# Nanobody substitutions against a Segatella PP2C family phosphatase

The target was a PP2C family protein-serine/threonine phosphatase from Segatella.

Target sequence: MIDIKYCSQKGLCDTNQDFILCKQLQDGSCIAILADGMGGLQYGEIAAATVAQSIYKILAEHNSVDIRELLAKAFEQADIAVADKCKELCCKMGAAVTVLYIKDDTAYYAWQGNVRLYYKKEKGIHQLTEDHQKEGDNCTFLTRCVNGRGFRNPISIQETKISDMDLLFLCTDG

Starting nanobody, numbered sequentially: DVQLQASGGGSVQAGGSLRLSCVASQNLSLFVLGGWYRQVPGSQRERVALIYDDDTDYAGSVEGRFTISRDNAKNSIYLQMNNLKPEDSAVYYCRAAGRGDYWGQGTQVTVSS

Structure prediction before any mutation:
Amino acid sequence: MIDIKYCSQKGLCDTNQDFILCKQLQDGSCIAILADGMGGLQYGEIAAATVAQSIYKILAEHNSVDIRELLAKAFEQADIAVADKCKELCCKMGAAVTVLYIKDDTAYYAWQGNVRLYYKKEKGIHQLTEDHQKEGDNCTFLTRCVNGRGFRNPISIQETKISDMDLLFLCTDG
Amino acid sequence: DVQLQASGGGSVQAGGSLRLSCVASQNLSLFVLGGWYRQVPGSQRERVALIYDDDTDYAGSVEGRFTISRDNAKNSIYLQMNNLKPEDSAVYYCRAAGRGDYWGQGTQVTVSS
């Protein structure tokens, strides 16, 4: 089984709003989720945890073989959970998130935002995800996230074979 | 308003144990996130342990040695600290967060070599 590593870049941002979840399921599949919260101090942390936990619960309790459909459902449930927290706390919050689901020799990955999934193969490092963001003059803006307000476009979901990869890792843009 | 009172700090030899307690003036089930943080003078406050619903998260430096728990009947959040090291010496602050963000006053932990 390939190693999964997590890193959080400590640029100009506080990485305390990250939430990392990594679990192995009964069938030997592995789930890794990295969420990067957005909002005020407590709201970013709450959003990241809410998104990661909601996704994991759907992935862990399923009996479906269609992992792509399961990932789409998991993101929909995470969005509902954030909407509920927003109503409960009377605030706006959200998170960028990337989910990695490994079954057999296939990695399924789904994301909203700029949490990146990379793989390493021999001497190269390659990004599997594509950032949902736009560049401004001196800043970067997310164009997609999980914030309880629905998804304008279908969730980004991809799969790839991992048998010739040395390492997979998730990374925030911190 | 919500008051958090932290206690259980003290001086202990390396390898020893302490249990920190944080008692809230309101029902802890009203808060989404509970936690323990620590700070040494001249450094930023660092996250030690979080509890969110039934899930927990720990800083790498304390994982396997510290355990966070919550007792809603006693309105309390606890941090069990085992196998203490001198680098664990700090003021420990508890936190409860939801619609508001509340912090305890801190309790000093001092670990001697």

All structures and binding changes came from computational prediction, not from laboratory measurement.

## Round 1: D55G

D55G weakened predicted affinity. In the parent (the best design so far), CDR2 residue Asp55 lay against target Gln53. Glycine has no side chain to offer there and loosens the backbone, either of which might explain why the variant could not be placed reliably.

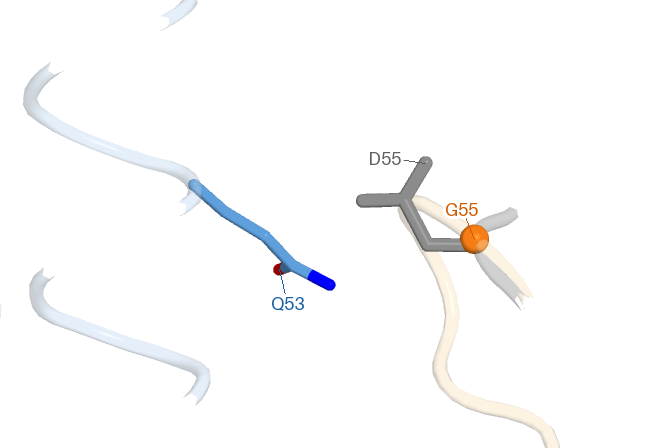
D55G overlaid on the parent's pose near Gln53, with the old side chain gray, the new one orange and target residues blue. Here and below, any dashes link polar atoms that lie close in one sampled model; the description keeps to bonds found in a majority of the models.

## Round 2: R95K + G100S

Under R95K + G100S, predicted affinity went down. In CDR3, Arg95 had formed a salt bridge with target Glu45, while Gly100 only grazed target Gln42. Lysine keeps the charge but lacks arginine's reach and forked tip. No dependable complex emerged, and the two effects could not be separated.

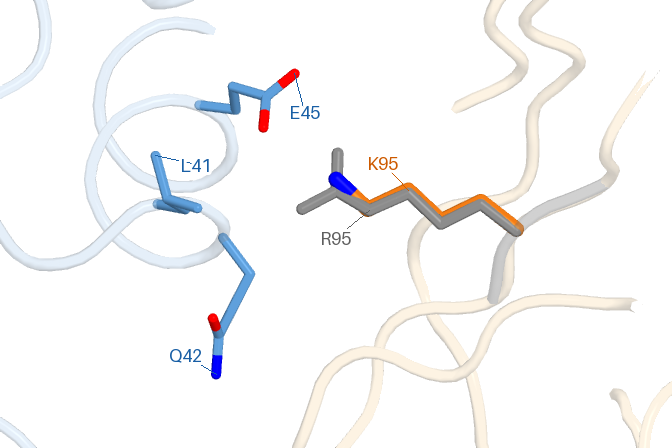
R95K overlaid on the parent's pose near target Leu41, Gln42 and Glu45.

## Round 3: Y52R

Y52R was predicted to be detrimental to binding. Tyr52 in CDR2 had rested on target helix residues Ala49, Thr50 and Gln53 and hydrogen-bonded to Thr50. A flexible, charged arginine probably made a poor substitute for the flat ring, and the variant's placement was uncertain.

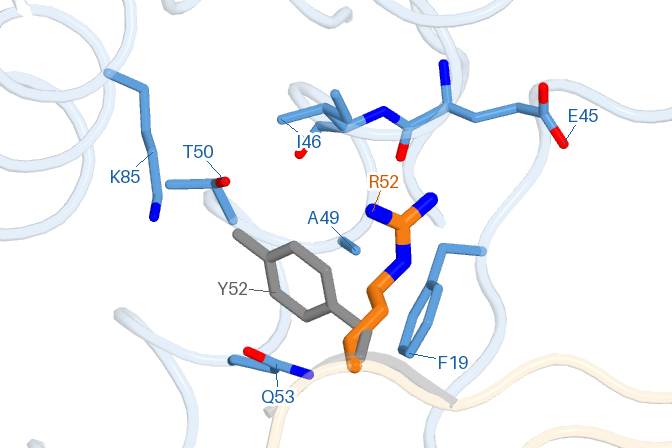
Y52R overlaid on the parent's pose near target Ala49, Thr50 and Gln53.

## Round 4: R95F

The model suggested that R95F hindered recognition, and it offered no convincing complex. Phenylalanine cannot form the binder's former salt bridge to target Glu45. Together with round 2, this hinted that the site needed arginine's shape as well as its charge.

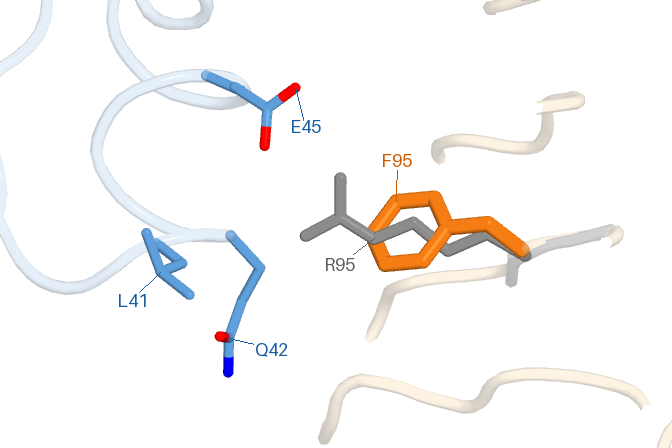
R95F overlaid on the parent's pose near target Gln42 and Glu45.

## Round 5: L33R

For L33R, predicted affinity was lower than the parent's. Leu33 in CDR1 had made a hydrophobic contact with target Ile46. Putting a charge beside that nonpolar side chain was plausibly costly, though the new arrangement was too uncertain to inspect.

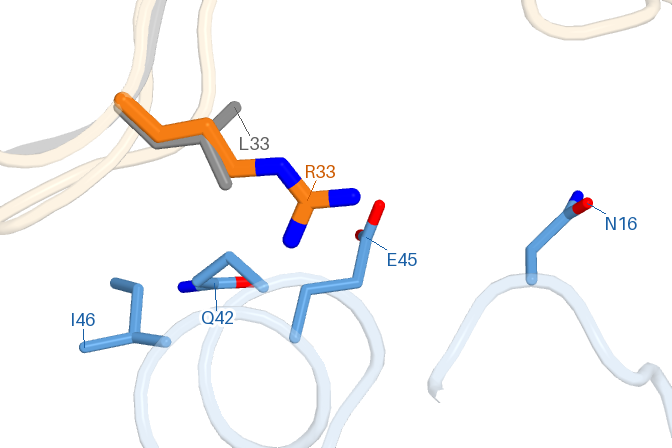
L33R overlaid on the parent's pose near target Glu45 and Ile46.

## Round 6: G98Y

Set against the parent, G98Y was inferior in modelled binding. Gly98 in CDR3 had skimmed target Gln42, Tyr43, Ile46 and Leu89. The variant had no well-defined position on the target, perhaps because a ring did not fit there.

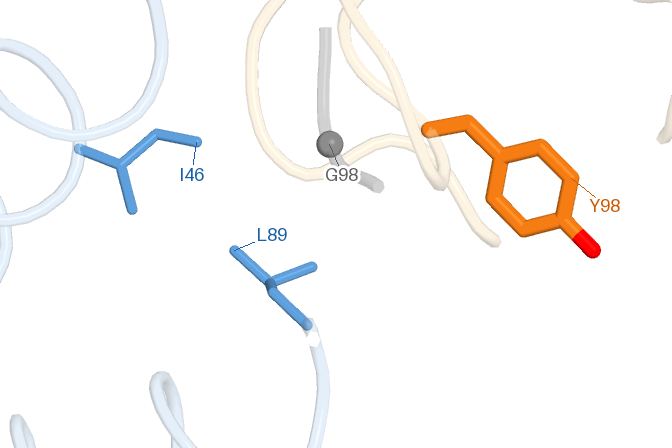
G98Y overlaid on the parent's pose near target Ile46 and Leu89.

## Round 7: Y58S

Y58S improved predicted affinity and became the parent. Tyr58 in CDR2 had made no consistent contact, whereas Ser58 hydrogen-bonded to target Gln53. Binder Arg47 also gained a salt bridge to target Asp18. The smaller side chain may have let this edge of the nanobody settle closer.

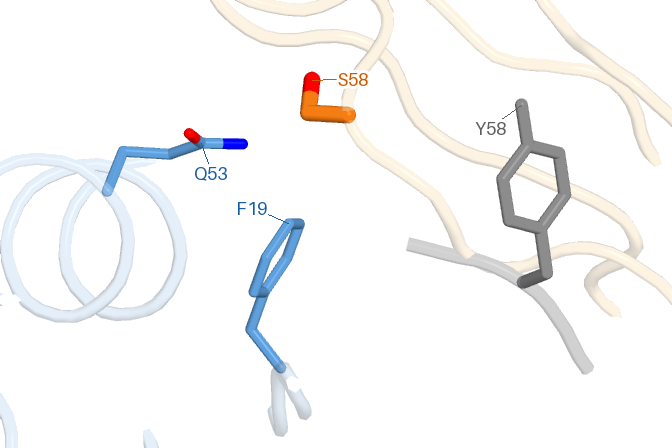
Y58S near target Phe19 and Gln53, with the old binder overlaid on the new pose.

## Round 8: V32D

Under V32D, predicted affinity went up, and the substitution was kept. Val32 in CDR1 had touched target Ile46, Lys85 and Leu89. Aspartate retained the Ile46 and Lys85 contacts and added a salt bridge to Lys85, which apparently outweighed repulsion from nearby target Glu88.

CDR2 changed partners too. Binder Tyr52 and Asp53 left target Lys85, Asp53 hydrogen-bonded to target Gln53, and Tyr52 and Asp55 met target Phe19.

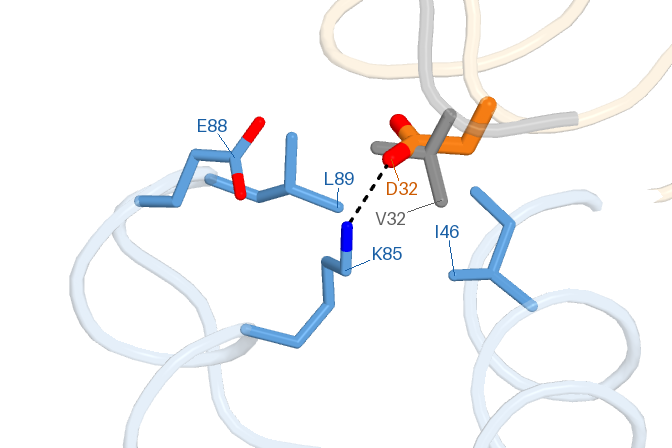
V32D beside target Ile46, Lys85, Glu88 and Leu89.

## Round 9: A97P

A97P was predicted to impair binding. Both alanine and proline at this CDR3 position touched target Gln42, so the local contact did not explain the result. Elsewhere, binder Asp32 lost target Ile46, and binder Asp55 lost target Phe19 while gaining a salt bridge to Lys23. Proline's rigid backbone may have disturbed the wider fit.

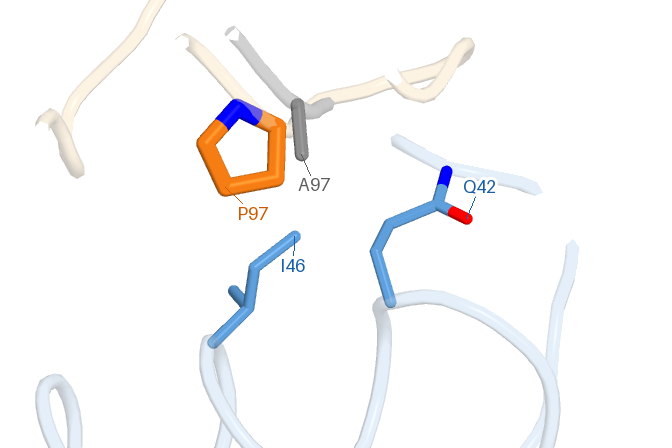
A97P beside target Gln42 and Ile46.

## Round 10: D57S

The model suggested that D57S did not appreciably affect recognition, so Asp57 stayed. In CDR2, serine kept the contact with target Phe19 and the hydrogen bond to the Ile20 backbone, while removing a negative charge near target Asp18. Any benefit may have been offset as binder Asp55 lost target Phe19 and binder Arg99 lost its backbone hydrogen bond with target Tyr43.

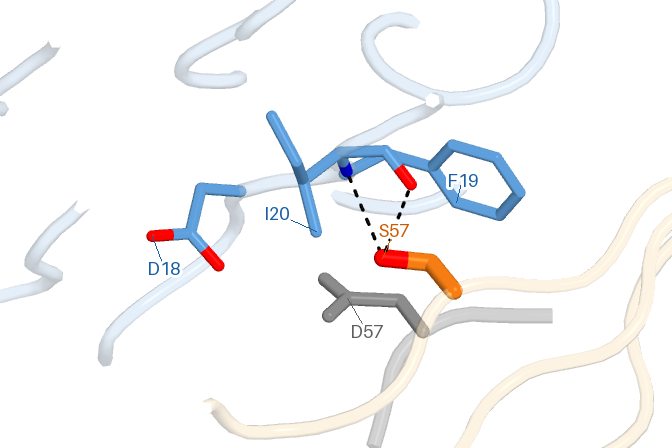
D57S beside target Asp18, Phe19 and Ile20.

## Round 11: D32E

For D32E, predicted affinity was far lower. Glutamate kept the charge that had paired binder Asp32 with target Lys85, yet no credible complex formed. Its extra methylene may have misplaced the carboxylate or pushed it toward target Glu88. Even uncharged valine had been accommodated here, suggesting that length mattered.

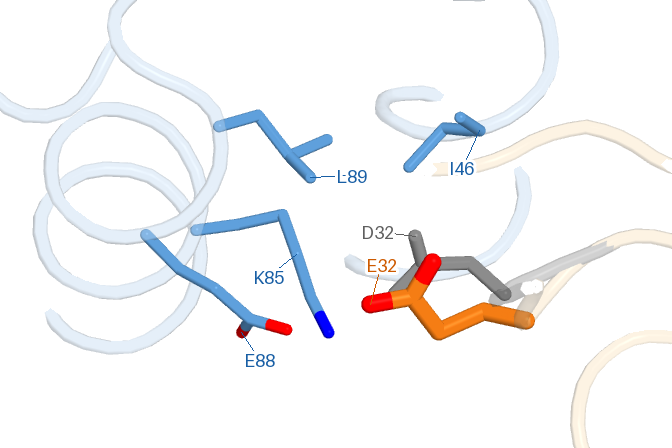
D32E overlaid on the parent's pose near target Ile46, Lys85 and Glu88.

## Round 12: D53E + D101G

Compared with the parent, D53E + D101G was inferior in modelled binding. Glu53 in CDR2 kept the hydrogen bond to target Gln53 and added a salt bridge to target Lys57. In CDR3, however, Gly101 hardly reached target Gln42, on which Asp101 had rested. Contacts with target Ile46, Phe19 and Tyr43 were also lost elsewhere. Neither substitution could be blamed individually.

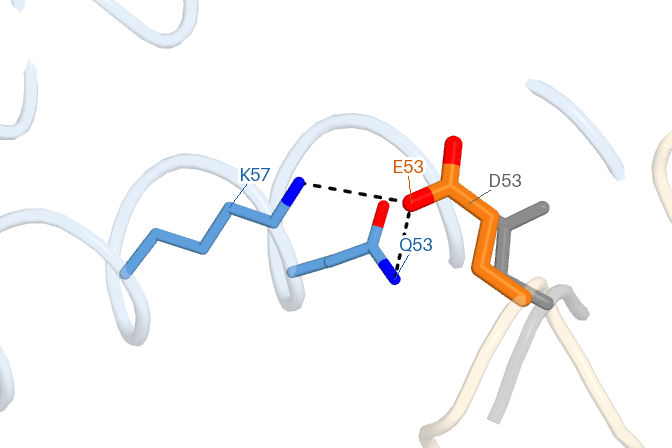
D53E beside target Gln53 and Lys57.

## Round 13: D55I + G98S

D55I + G98S improved predicted affinity, and both were carried forward. Binder Asp55 had by then touched target Phe19 and Leu21 and hydrogen-bonded to Gln53. Isoleucine gave up that bond but lay against all of these and Ala52, plausibly a better match for a largely nonpolar patch. Binder Ser98 made a backbone hydrogen bond with target Gln42, which glycine had only brushed.

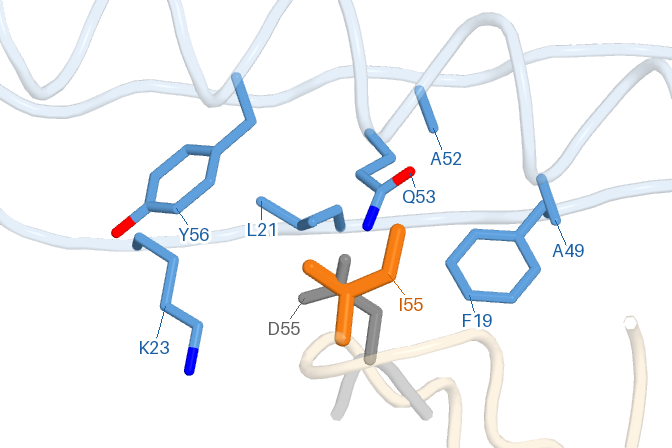
D55I beside target Phe19, Leu21, Ala52 and Gln53.

## Round 14: S98G

Under S98G, predicted affinity held steady, and the parent kept Ser98. The restored glycine also made the backbone hydrogen bond with target Gln42, although binder Arg99 lost its bond with target Tyr43. Serine's side chain thus seemed dispensable, pointing to Ile55 as the main source of the previous gain.

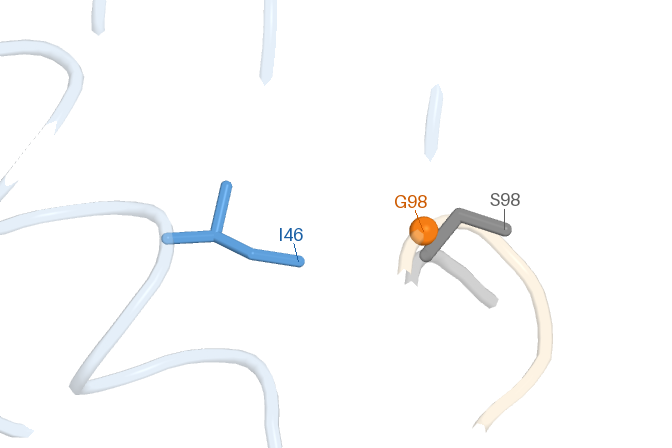
S98G beside target Ile46.

## Round 15: G100E

G100E was predicted to be neutral for binding and was not retained. Like glycine, glutamate at this CDR3 position made only glancing contact with target Gln42. Such tolerance suggested, without proving it, that R95K had caused the loss in round 2.

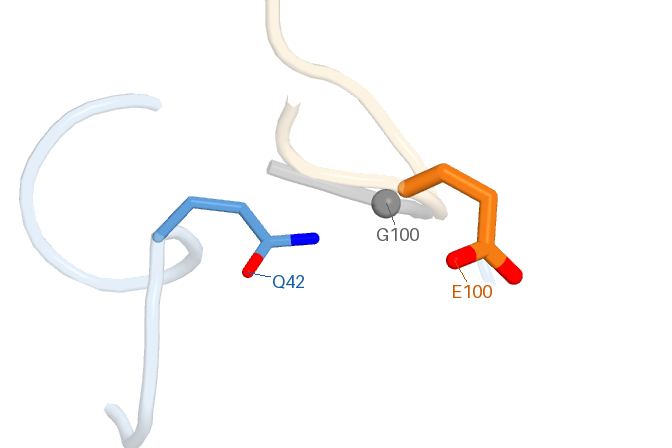
G100E beside target Gln42.

## Round 16: A97P

On the updated parent, the model suggested that A97P again hindered recognition. The nanobody shifted, with Pro97 meeting target Ile46 instead of Gln42. Binder Leu33 and Tyr37 gained contacts, but Asp32 lost target Ile46 and Lys85, including the salt bridge. In both backgrounds, proline appeared to unsettle CDR1's fit.

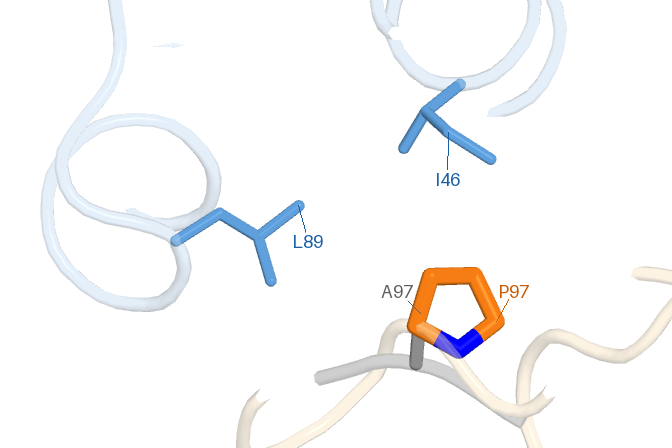
A97P near target Ile46 and Leu89, with the old binder overlaid on the new pose.

## The final design

The best design came from round 13 and carried V32D + D55I + Y58S + G98S. Its predicted binding was far better than the starting nanobody's, and its interface was modelled with confidence.

Final sequence: DVQLQASGGGSVQAGGSLRLSCVASQNLSLFDLGGWYRQVPGSQRERVALIYDDITDSAGSVEGRFTISRDNAKNSIYLQMNNLKPEDSAVYYCRAASRGDYWGQGTQVTVSS

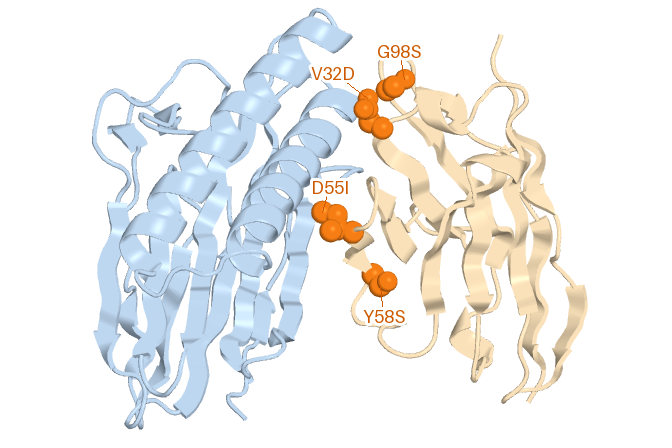
The final complex, with the target pale blue, the binder pale orange and the substituted side chains as orange spheres.

## What the predictions favored

The predictions favored complementary charges at the target's helices: binder Arg95 facing target Glu45, supported by framework Tyr37 and Arg47, and a short acid, Asp32, facing target Lys85.

In CDR2, they favored aromatic Tyr52 over target Ala49 and Thr50, and hydrophobic Ile55 against target Phe19, Leu21 and Ala52. Serine was preferred to tyrosine at binder position 58, although its hydrogen bond did not persist in the final complex. Position 57 accepted aspartate or serine beside the target Ile20 backbone.

Near target Gln42, the predictions favored alanine at binder position 97 and a small residue at 98, while 100 was tolerant. The binder substitutions to avoid were glutamate at 32 above all, then arginine at 33 or 52, glycine at 55, phenylalanine and probably lysine at 95, proline at 97 and tyrosine at 98.